# Mutating an antibody Fv against a Microviridae nonstructural protein

A phenylalanine, set on a strand between a glutamate and a leucine, is the most distinctive residue of the site. The target is a nonstructural protein from an unclassified Microviridae virus, possibly just one domain of it. Every structure here is computed, and every verdict on binding comes from a prediction, not a measurement.

Target: MKHAVFSVRDTCVGSFLLPMFFQNGAAAVRALGDAVNRPDKDNNFHQHPEHYQLYRVGDFDDETGMLESQVPEFLVDCQSLVR

Starting Fv: VH: QVQLVESGGGLVKPGGSLRLSCAASGFSFRKYQMNWVRQAPGKGLEWVGRINPKLFNYTTDHAAPVKGRFAISRDDSENTLYLQMNSLKTEDTAVYYCTTAIWRRIYGGYTFSMVWGQGTMVTVSS VL: DIQMTQSPSSLSASVGDRVTITCRAGQSVNDDLNWYQQKPGKAPKLLIYAADDLGSGVPSRFSGSGSGTDFTLTISSLQREDFATYYCQQVYSLWSFGGGTKVEIK

Predicted structure:
């Protein structure tokens, strides 16, 4: 089975955070939206949503152990997920 | 409103050239991968190619039938996507659409949209 | 290129009928499959994304199912406005579309 791989880009640093696995883009957007709207002062996604962007970055095949990269595809800004 | 508007279609002879434009508004164009899709009269949809954002060096991919003849470019300052078509053939006759995938928040959740322009007709005929 | 085989190429149906359209990918595309409706002279309209998620404003009589290589679009009770051509599209890799299914009134 292949698992979609996502990452959040921190635009202030210009780097991608550690990758995450979700079923698809819909699941990733939902999970990130929940994180963005958690009102903790230590939560950078909530405090600075304009700094973070969600991308799809590849797949992981759990039968072969192979990671397969792609040119990262922009999905959404965290700011667009703010309630 | 998110909107895409194609222009530049017309009648051209085989071997000729034509440049299509796609004007974007209502979203942050510079971040999005943009695609061209065509549809010959009475036929199905066919992907033509794509261009990635500046962050990924504007890299492109093309469908085999157009590779080497078509070139995709963009001007992020003008929110405009281009398709340069060279060495046109009669089989390139089609309506050409630009399109992109957009995620956004809605009341009660999140949604996905495919935004399409209205299309511009290219006719390649003697 | 991932080839998408869509069937049937056309069908005739009456208002109220249950309509099923299938799409098969030449290799796995996970859940990265969209369904579109297109009426003459119009751009395609998204119905289903991620194989089974309903697009915004799309009536609940439309549903999608499947994953990997085999996908189905179902219209549970066909309405007059549903006579159109339907396309599947994989977005797993470089895009490709099925050949289309024209749904005509019987």
């Amino acid at each position: 089975m292949k698992h979609a791989v996502f990452s959040v880009r921190d635009t202030c640093v210009g780097s991608f955070l550690l990758p995450m696995f979700f079923q698809n883009g819909a699941a990733a957007v939902r999970a990130l939206g929940d994180a963005v709207n958690r009102p903790d002062k230590d939560n950078n996604f909530h405090q600075h949503p304009e700094h973070y962007q969600l991308y799809r970055v590849g797949d992981f095949d759990d039968e072969t152990g192979m990671l397969e990269s792609q040119v990262p595809e922009f999905l959404v800004d965290c700011q667009s997920l703010v309630r | 409103q998110v909107q895409l508007v194609e222009s530049g279609g017309g009648l051209v002879k085989p071997g000729g050239s034509l440049r299509l434009s796609c004007a974007a508004s209502g979203f942050s164009f510079r971040k999005y991968q943009m695609n061209w899709v065509r549809q010959a009269p009475g036929k199905g949809l066919e992907w033509v190619g794509r261009i990635n954002p500046k962050l990924f060096n504007y890299t492109t991919d093309h469908a085999a039938p157009v590779k080497g003849r078509f070139a995709i470019s963009r001007d992020d300052s003008e929110n405009t996507l281009y398709l340069q078509m060279n060495s046109l053939k009669t089989e390139d006759t089609a309506v050409y659409y630009c399109t992109t995938a957009i995620w956004r928040r809605i009341y009660g959740g999140y949604t996905f949209s495919m935004v399409w322009g209205q299309g511009t007709m290219v006719t390649v005929s003697s | 290129d991932i080839q998408m085989t869509q069937s049937p190429s056309s069908l005739s149906a009456s208002v109220g009928d249950r309509v099923t359209i299938t799409c098969r990918a030449g290799q796995s595309v996970n859940d990265d499959l969209n369904w579109y409706q297109q009426k003459p002279g119009k751009a395609p309209k998204l119905l289903i994304y991620a194989a089974d998620d309903l697009g915004s404003g799309v009536p609940s009589r439309f549903s999608g199912s499947g994953s990997g290589t085999d996908f189905t679009l179902t219209i549970s009770s066909l309405q007059r406005e549903d006579f159109a051509t339907y396309y599947c599209q994989q977005v797993y890799s470089l895009w490709s579309f099925g050949g289309g299914t024209k749904v005509e009134i019987k």

Binder residues are marked HC (heavy chain) or LC (light chain) and numbered sequentially along each chain. Unmarked residues are the target's.

## Design 1

The mutations are HC T59L+W103Q+Y110V and LC Y92I. HC Thr59 grazes Val71. HC Trp103 covers Gly25, Ala26, Val29, Leu75 and Val76, while HC Tyr110 lies against Val29, Arg30, Gly33 and Leu81. LC Tyr92 hydrogen-bonds to Lys2 and Asp59.

The set is predicted to diminish binding. HC Gln103 reaches only Val76, HC Val110 retreats to Ser80 and Leu81, and LC Ile92 makes no hydrogen bonds. Smaller side chains probably leave the nonpolar surface poorly covered.

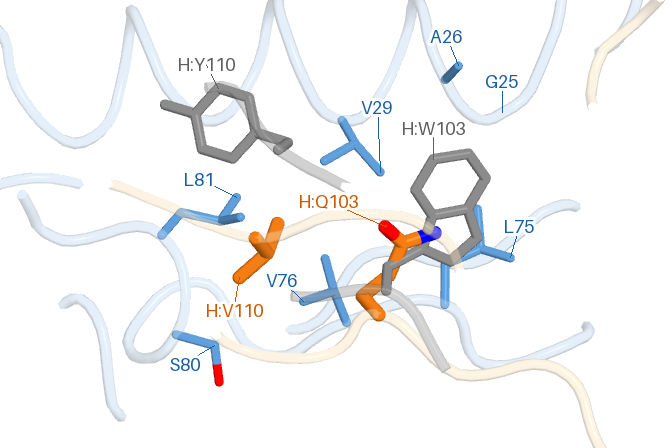
HC Y110V+W103Q near Val29, Val76 and Leu81, with old side chains gray, new ones orange and target residues blue. These views use one predicted model apiece and draw its polar contacts as dashes; the text goes by what most predictions agree on, which may be fewer bonds.

## Design 2

HC N52F and LC D31T replace an asparagine resting on Val71 and an aspartate hydrogen-bonded to Gln23.

Together they are computed to be favorable, giving a new best design so far. HC Phe52 stays on Val71, LC Thr31 bonds to Asn24, and HC Gln33 now meets Glu73 and bonds to the Phe74 backbone. Either mutation could be responsible.

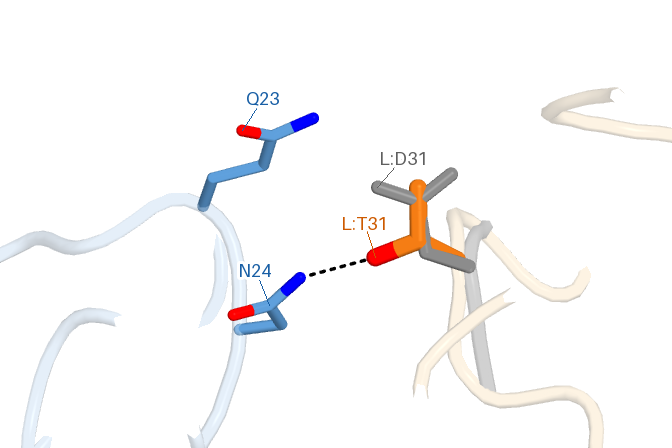
LC D31T beside Gln23 and Asn24.

## Design 3

HC Q33R+R105P+S113I comes with LC Y92L. HC Gln33 touches Glu73 and the Phe74 backbone, HC Arg105 lies against Leu81 and the like-charged Arg83, and HC Ser113 has no steady contact. LC Tyr92 engages Lys2, Arg56 and Asp59.

Binding is predicted to diminish sharply. HC Arg33 gains a salt bridge to Glu73 and a hydrogen bond to the Val71 backbone, but HC Pro105 meets only Ser80 and LC Leu92 scarcely reaches the target. Proline may constrain CDR-H3 awkwardly, though nothing isolates it.

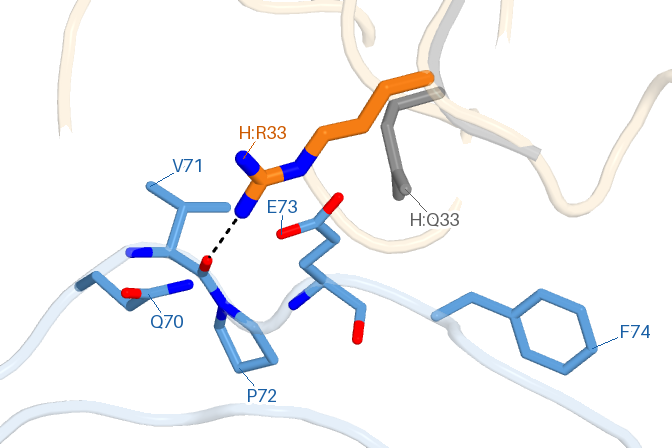
HC Q33R beside Val71, Glu73 and Phe74.

## Design 4

Next comes HC Q33R+W103Y+R105K with LC Y92D. The outgoing residues are HC Gln33 at Glu73, HC Trp103 on the patch around Val29, HC Arg105 by Arg83 and LC Tyr92 at Asp59.

This combination is computed to be strongly unfavorable. HC Arg33 again pairs with Glu73, HC Tyr103 keeps the patch and bonds to the Ala26 backbone, and HC Lys105 bonds to the Val82 backbone. However, LC Asp92 sits near Asp59, and LC Asn30 loses its bond to Lys2. Charge repulsion is a plausible contributor.

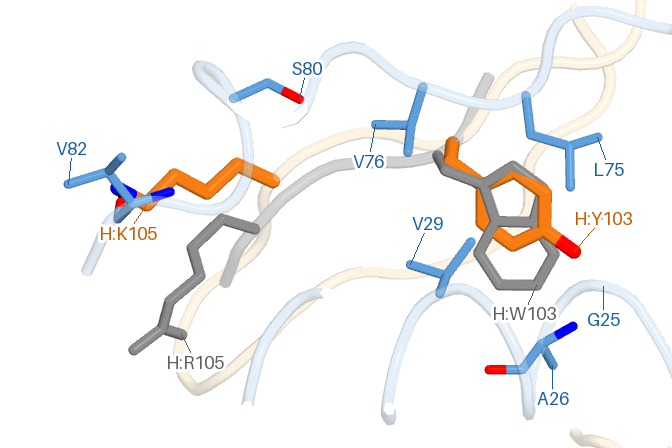
HC W103Y+R105K near Ala26, Val29 and Val82.

## Design 5

HC Q33R+F52N+R105K is paired with LC Y92L. This exchanges the glutamine at Glu73, the phenylalanine on Val71, the arginine by Arg83 and the tyrosine at Asp59.

The group is predicted to boost binding and becomes the best design so far. HC Arg33 binds Glu73 and the Val71 backbone, HC Asn52 still touches Val71, and HC Lys105 bonds to the Val82 backbone without the close like charge. HC Tyr110 adds a bond to the Leu81 backbone, while LC Leu92 contributes little contact. Better charge matching may help, but Design 4 shares those gains, so the accompanying residues evidently matter.

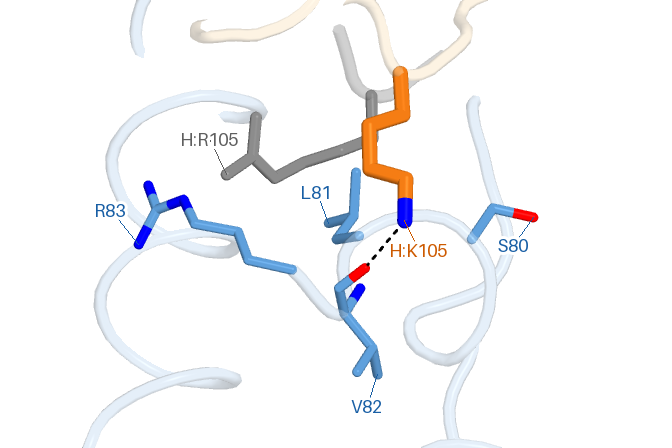
HC R105K beside Leu81, Val82 and Arg83.

## Design 6

The mutations are HC R33D+F56Y+K105R+Y110W. HC Arg33 pairs with Glu73, HC Phe56 rests on Tyr55, Val71 and Pro72, and HC Lys105 bonds to Val82. HC Tyr110 hydrogen-bonds to Asn37 and the Leu81 backbone.

The result is computed to be highly unfavorable. HC Asp33 faces Glu73 with a like charge, HC Tyr56 loses Tyr55, and HC Trp110 keeps nonpolar contact without the hydrogen bonds. HC Arg105 retains its bond. Turning attraction into repulsion at Glu73 is the likeliest cost.

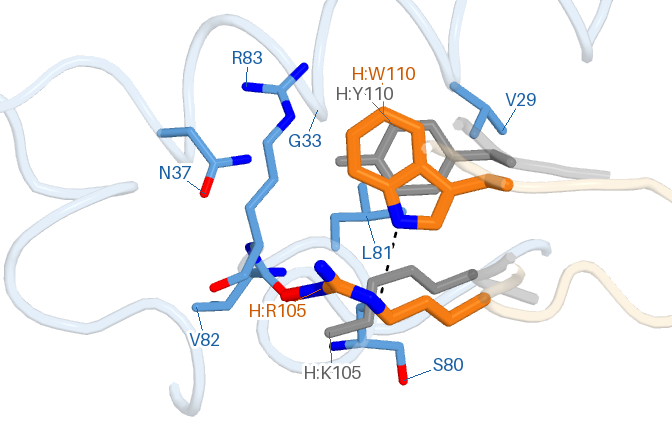
HC Y110W+K105R near Asn37, Leu81 and Arg83.

## Design 7

HC Y32R+R33N+N52S+L55F changes residues that touch Phe74, Glu73, Val71 and Arg9, respectively.

These mutations are predicted to diminish binding greatly. HC Arg32 stays on Phe74 and HC Phe55 adds Phe16, but HC Asn33 and HC Ser52 only brush their partners. A short, neutral side chain at HC 33 cannot supply the salt bridge, which may explain part of the drop.

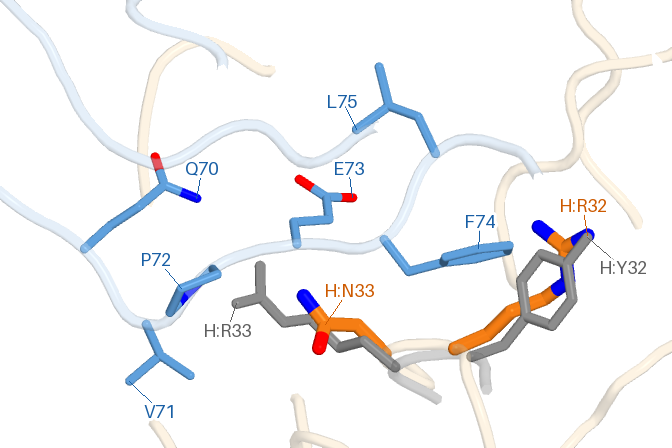
HC R33N+Y32R beside Glu73 and Phe74.

## Design 8

HC W103Y+K105P replaces the tryptophan spanning Gly25 to Val76 and the lysine bonded to the Val82 backbone.

The pair is computed to be unfavorable. HC Tyr103 keeps the same neighbors and adds a bond to Ala26, while HC Pro105 touches only Ser80. The smaller ring or the proline's rigidity could be at fault, and each has appeared in an earlier unfavorable design.

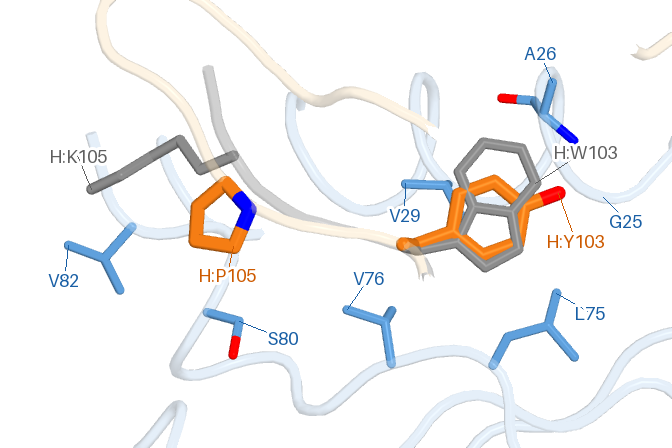
HC W103Y+K105P near Ala26, Val29, Ser80 and Val82.

## Design 9

HC K31D+K105L removes two lysines. The first lies on Phe74 and forms a salt bridge with Asp77, and the second bonds to Val82.

Predicted binding is essentially unchanged, so the best design so far stands. HC Asp31 keeps Phe74 without the salt bridge, and HC Leu105 leans on Arg83. Neither lysine's polar contact seems essential, unless opposing effects cancel.

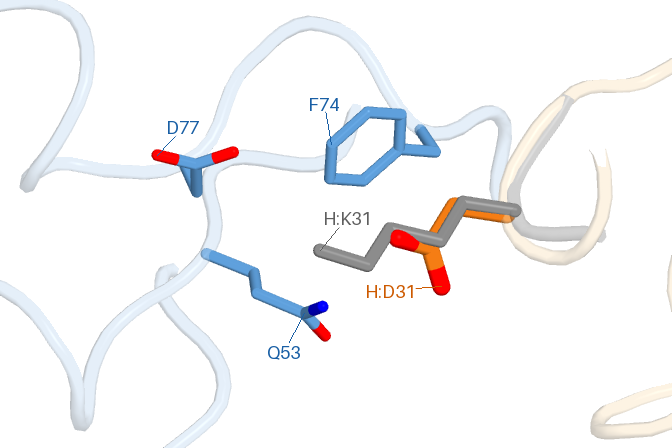
HC K31D beside Phe74 and Asp77.

## Design 10

HC F56N joins LC A50I+D53S+L92F. HC Phe56 covers Tyr55, Val71 and Pro72, and LC Asp53 pairs with Arg30. LC Ala50 skims Asn24 and Ala26, as LC Leu92 does Arg56, Asp59 and Gln70.

The mutations are predicted to diminish binding. LC Ile50 and LC Phe92 gain contact, but HC Asn56 keeps only Val71, the Arg30 salt bridge disappears, and LC Thr31 lets go of Gln23 and Asn24. These losses apparently outweigh the added bulk.

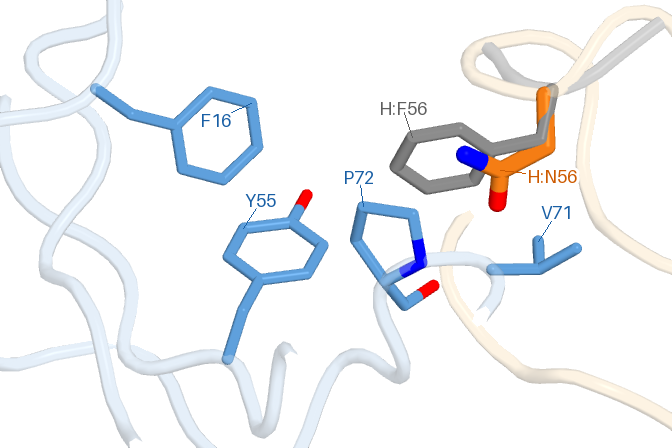
HC F56N near Tyr55, Val71 and Pro72.

## Design 11

Here HC T59S+Y110I accompanies LC A50S+L92N. HC Tyr110 touches Val29, Gly33, Asn37 and Leu81, whereas the other three residues make only glancing contact.

The set is computed to be about neutral and is not carried forward. HC Ile110 holds Val29 and Leu81 without hydrogen bonds, both serines remain marginal, and LC Asn92 bonds to Asp59. Nonpolar contact may suffice at HC 110, or the new bond may compensate.

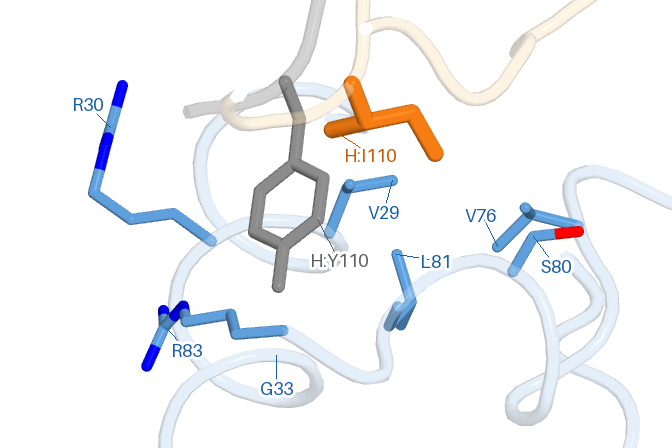
HC Y110I near Val29, Gly33 and Leu81.

## Design 12

HC W103L+Y110I swaps out the two aromatic residues that share Val29. The tryptophan also reaches Gly25, Ala26, Leu75 and Val76, and the tyrosine Gly33, Asn37 and Leu81.

This pairing is computed to be unfavorable. HC Leu103 loses Gly25 and Ala26, and HC Ile110 keeps only Leu81. Since Design 11 tolerates the isoleucine, suspicion falls on losing the tryptophan, whose broad face suits a helix surface of small residues.

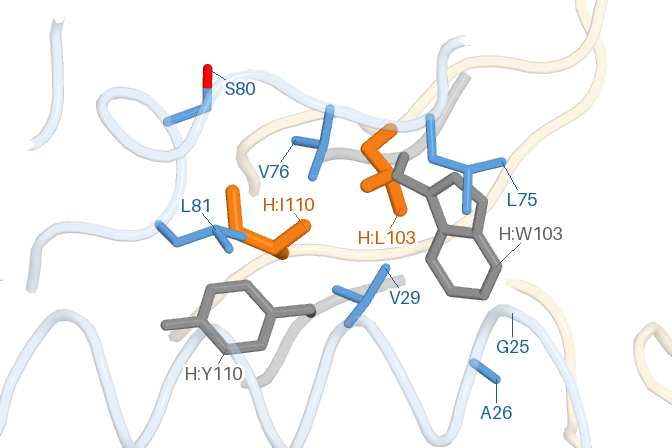
HC Y110I+W103L near Gly25, Ala26, Val29 and Leu81.

## Design 13

HC F112L is combined with LC N30S+V91T+S93G. Only LC Asn30 has a steady target contact, resting against Lys2 and bonding to its backbone.

The combination is predicted to boost binding, making it the best design so far. LC Ser30 preserves the backbone bond, the other new residues stay off the target, and LC Tyr49 now touches Ala26. The contacts do not clearly explain the gain, which may come from how the loops settle.

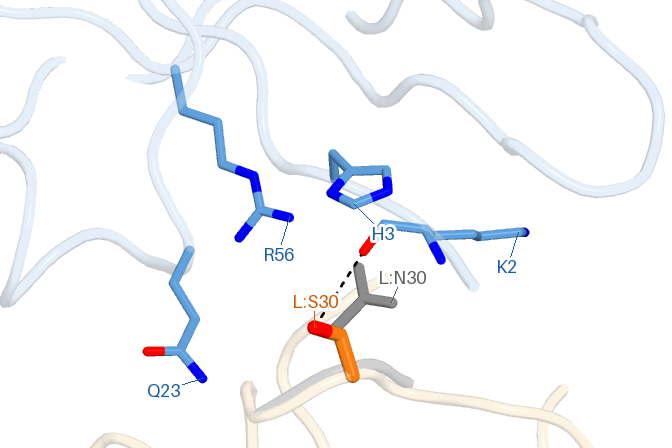
LC N30S beside Lys2.

## Design 14

HC N52F and LC S30Y put rings in place of the asparagine on Val71 and the serine bonded to the Lys2 backbone.

Binding is predicted to diminish. The rings touch Val71 and Lys2, but the Lys2 hydrogen bond is gone, as is the one from HC Arg33 to Val71. Those losses may be the cause. HC Phe52 belongs to a favorable pair in Design 2, so its effect may depend on its neighbors.

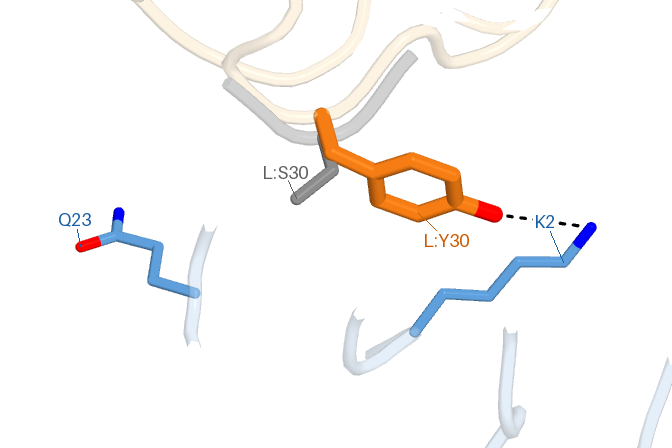
LC S30Y near Lys2 and Gln23.

## Design 15

The mutations are HC Y32M+L55Y+F56V+T59S. In order, the old residues lie on Phe74, touch Arg9, cover Tyr55, Val71 and Pro72, and graze Val71.

Overall they are computed to be unfavorable. HC Met32 keeps Phe74, and HC Tyr55 leaves Arg9 to bond to the backbone of Pro72 and Phe74. HC Val56 reaches only Val71. The new hydrogen bonds apparently do not repay the lost aromatic coverage.

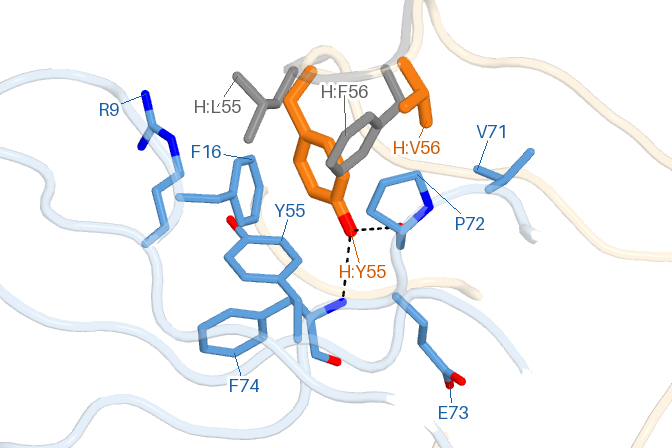
HC L55Y+F56V near the target's Arg9, Tyr55, Pro72 and Phe74.

## Design 16

HC R33F+F56S+Y110E comes with LC S30K. HC Arg33 pairs with Glu73, HC Phe56 covers the patch around Pro72, HC Tyr110 bonds to Asn37, Arg83 and Leu81, and LC Ser30 bonds to Lys2.

A large drop in binding is predicted. HC Phe33 touches Glu73 without a salt bridge, HC Ser56 hardly reaches its patch, and HC Glu110 brings a charge against Val29 and Leu81. LC Lys30 trades its backbone bond for a salt bridge to Asp59, probably too little to offset these mismatches.

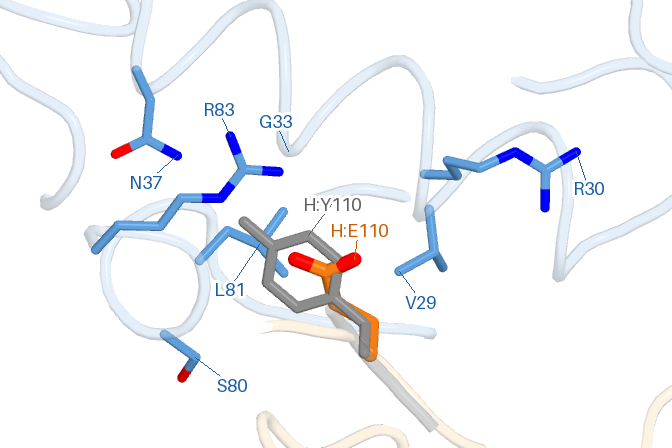
HC Y110E near Val29, Asn37, Leu81 and Arg83.

## What this target wants

The overall best is Design 13, predicted to bind far better than the start, with a confidently modelled interface. It carries HC Q33R+R105K+F112L and LC N30S+D31T+V91T+Y92L+S93G.

Final Fv: VH: QVQLVESGGGLVKPGGSLRLSCAASGFSFRKYRMNWVRQAPGKGLEWVGRINPKLFNYTTDHAAPVKGRFAISRDDSENTLYLQMNSLKTEDTAVYYCTTAIWRKIYGGYTLSMVWGQGTMVTVSS VL: DIQMTQSPSSLSASVGDRVTITCRAGQSVSTDLNWYQQKPGKAPKLLIYAADDLGSGVPSRFSGSGSGTDFTLTISSLQREDFATYYCQQTLGLWSFGGGTKVEIK

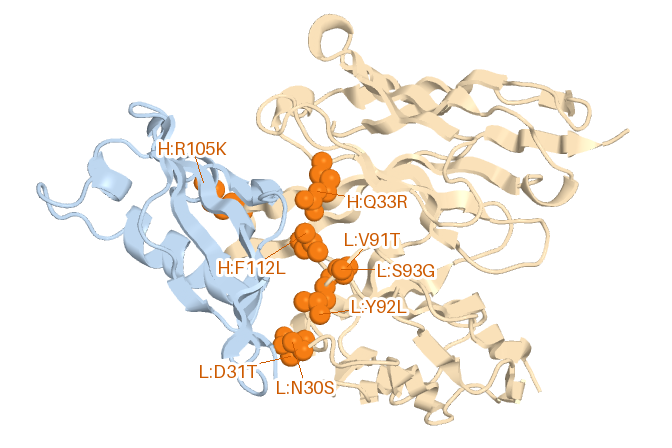
The final complex, with the target pale blue, the binder pale orange and side chains that differ from the start as orange spheres.

Because mutations come in groups, preferences at single positions are inferences. The predictions favor tryptophan at HC 103, across Gly25, Ala26, Val29, Leu75 and Val76, and phenylalanine at HC 56, over Tyr55, Val71 and Pro72. Every design replacing either is computed to be unfavorable. HC 110 suits tyrosine against Val29 and Leu81, though isoleucine can be tolerated.

Among polar contacts, the predictions favor arginine at HC 33 facing Glu73, and small hydrogen-bonding residues at LC 30 and LC 31 for Lys2 and Asn24. The best design also keeps HC Tyr32 on Phe74, and LC Asp32 and LC Asp53 paired with Arg56 and Arg30. HC 31 and HC 105 appear more permissive.

The predictions disfavor acidic residues at HC 33 or LC 92, where they face Glu73 and Asp59, along with glutamate at HC 110, proline at HC 105, and giving up broad aromatic coverage for an extra hydrogen bond.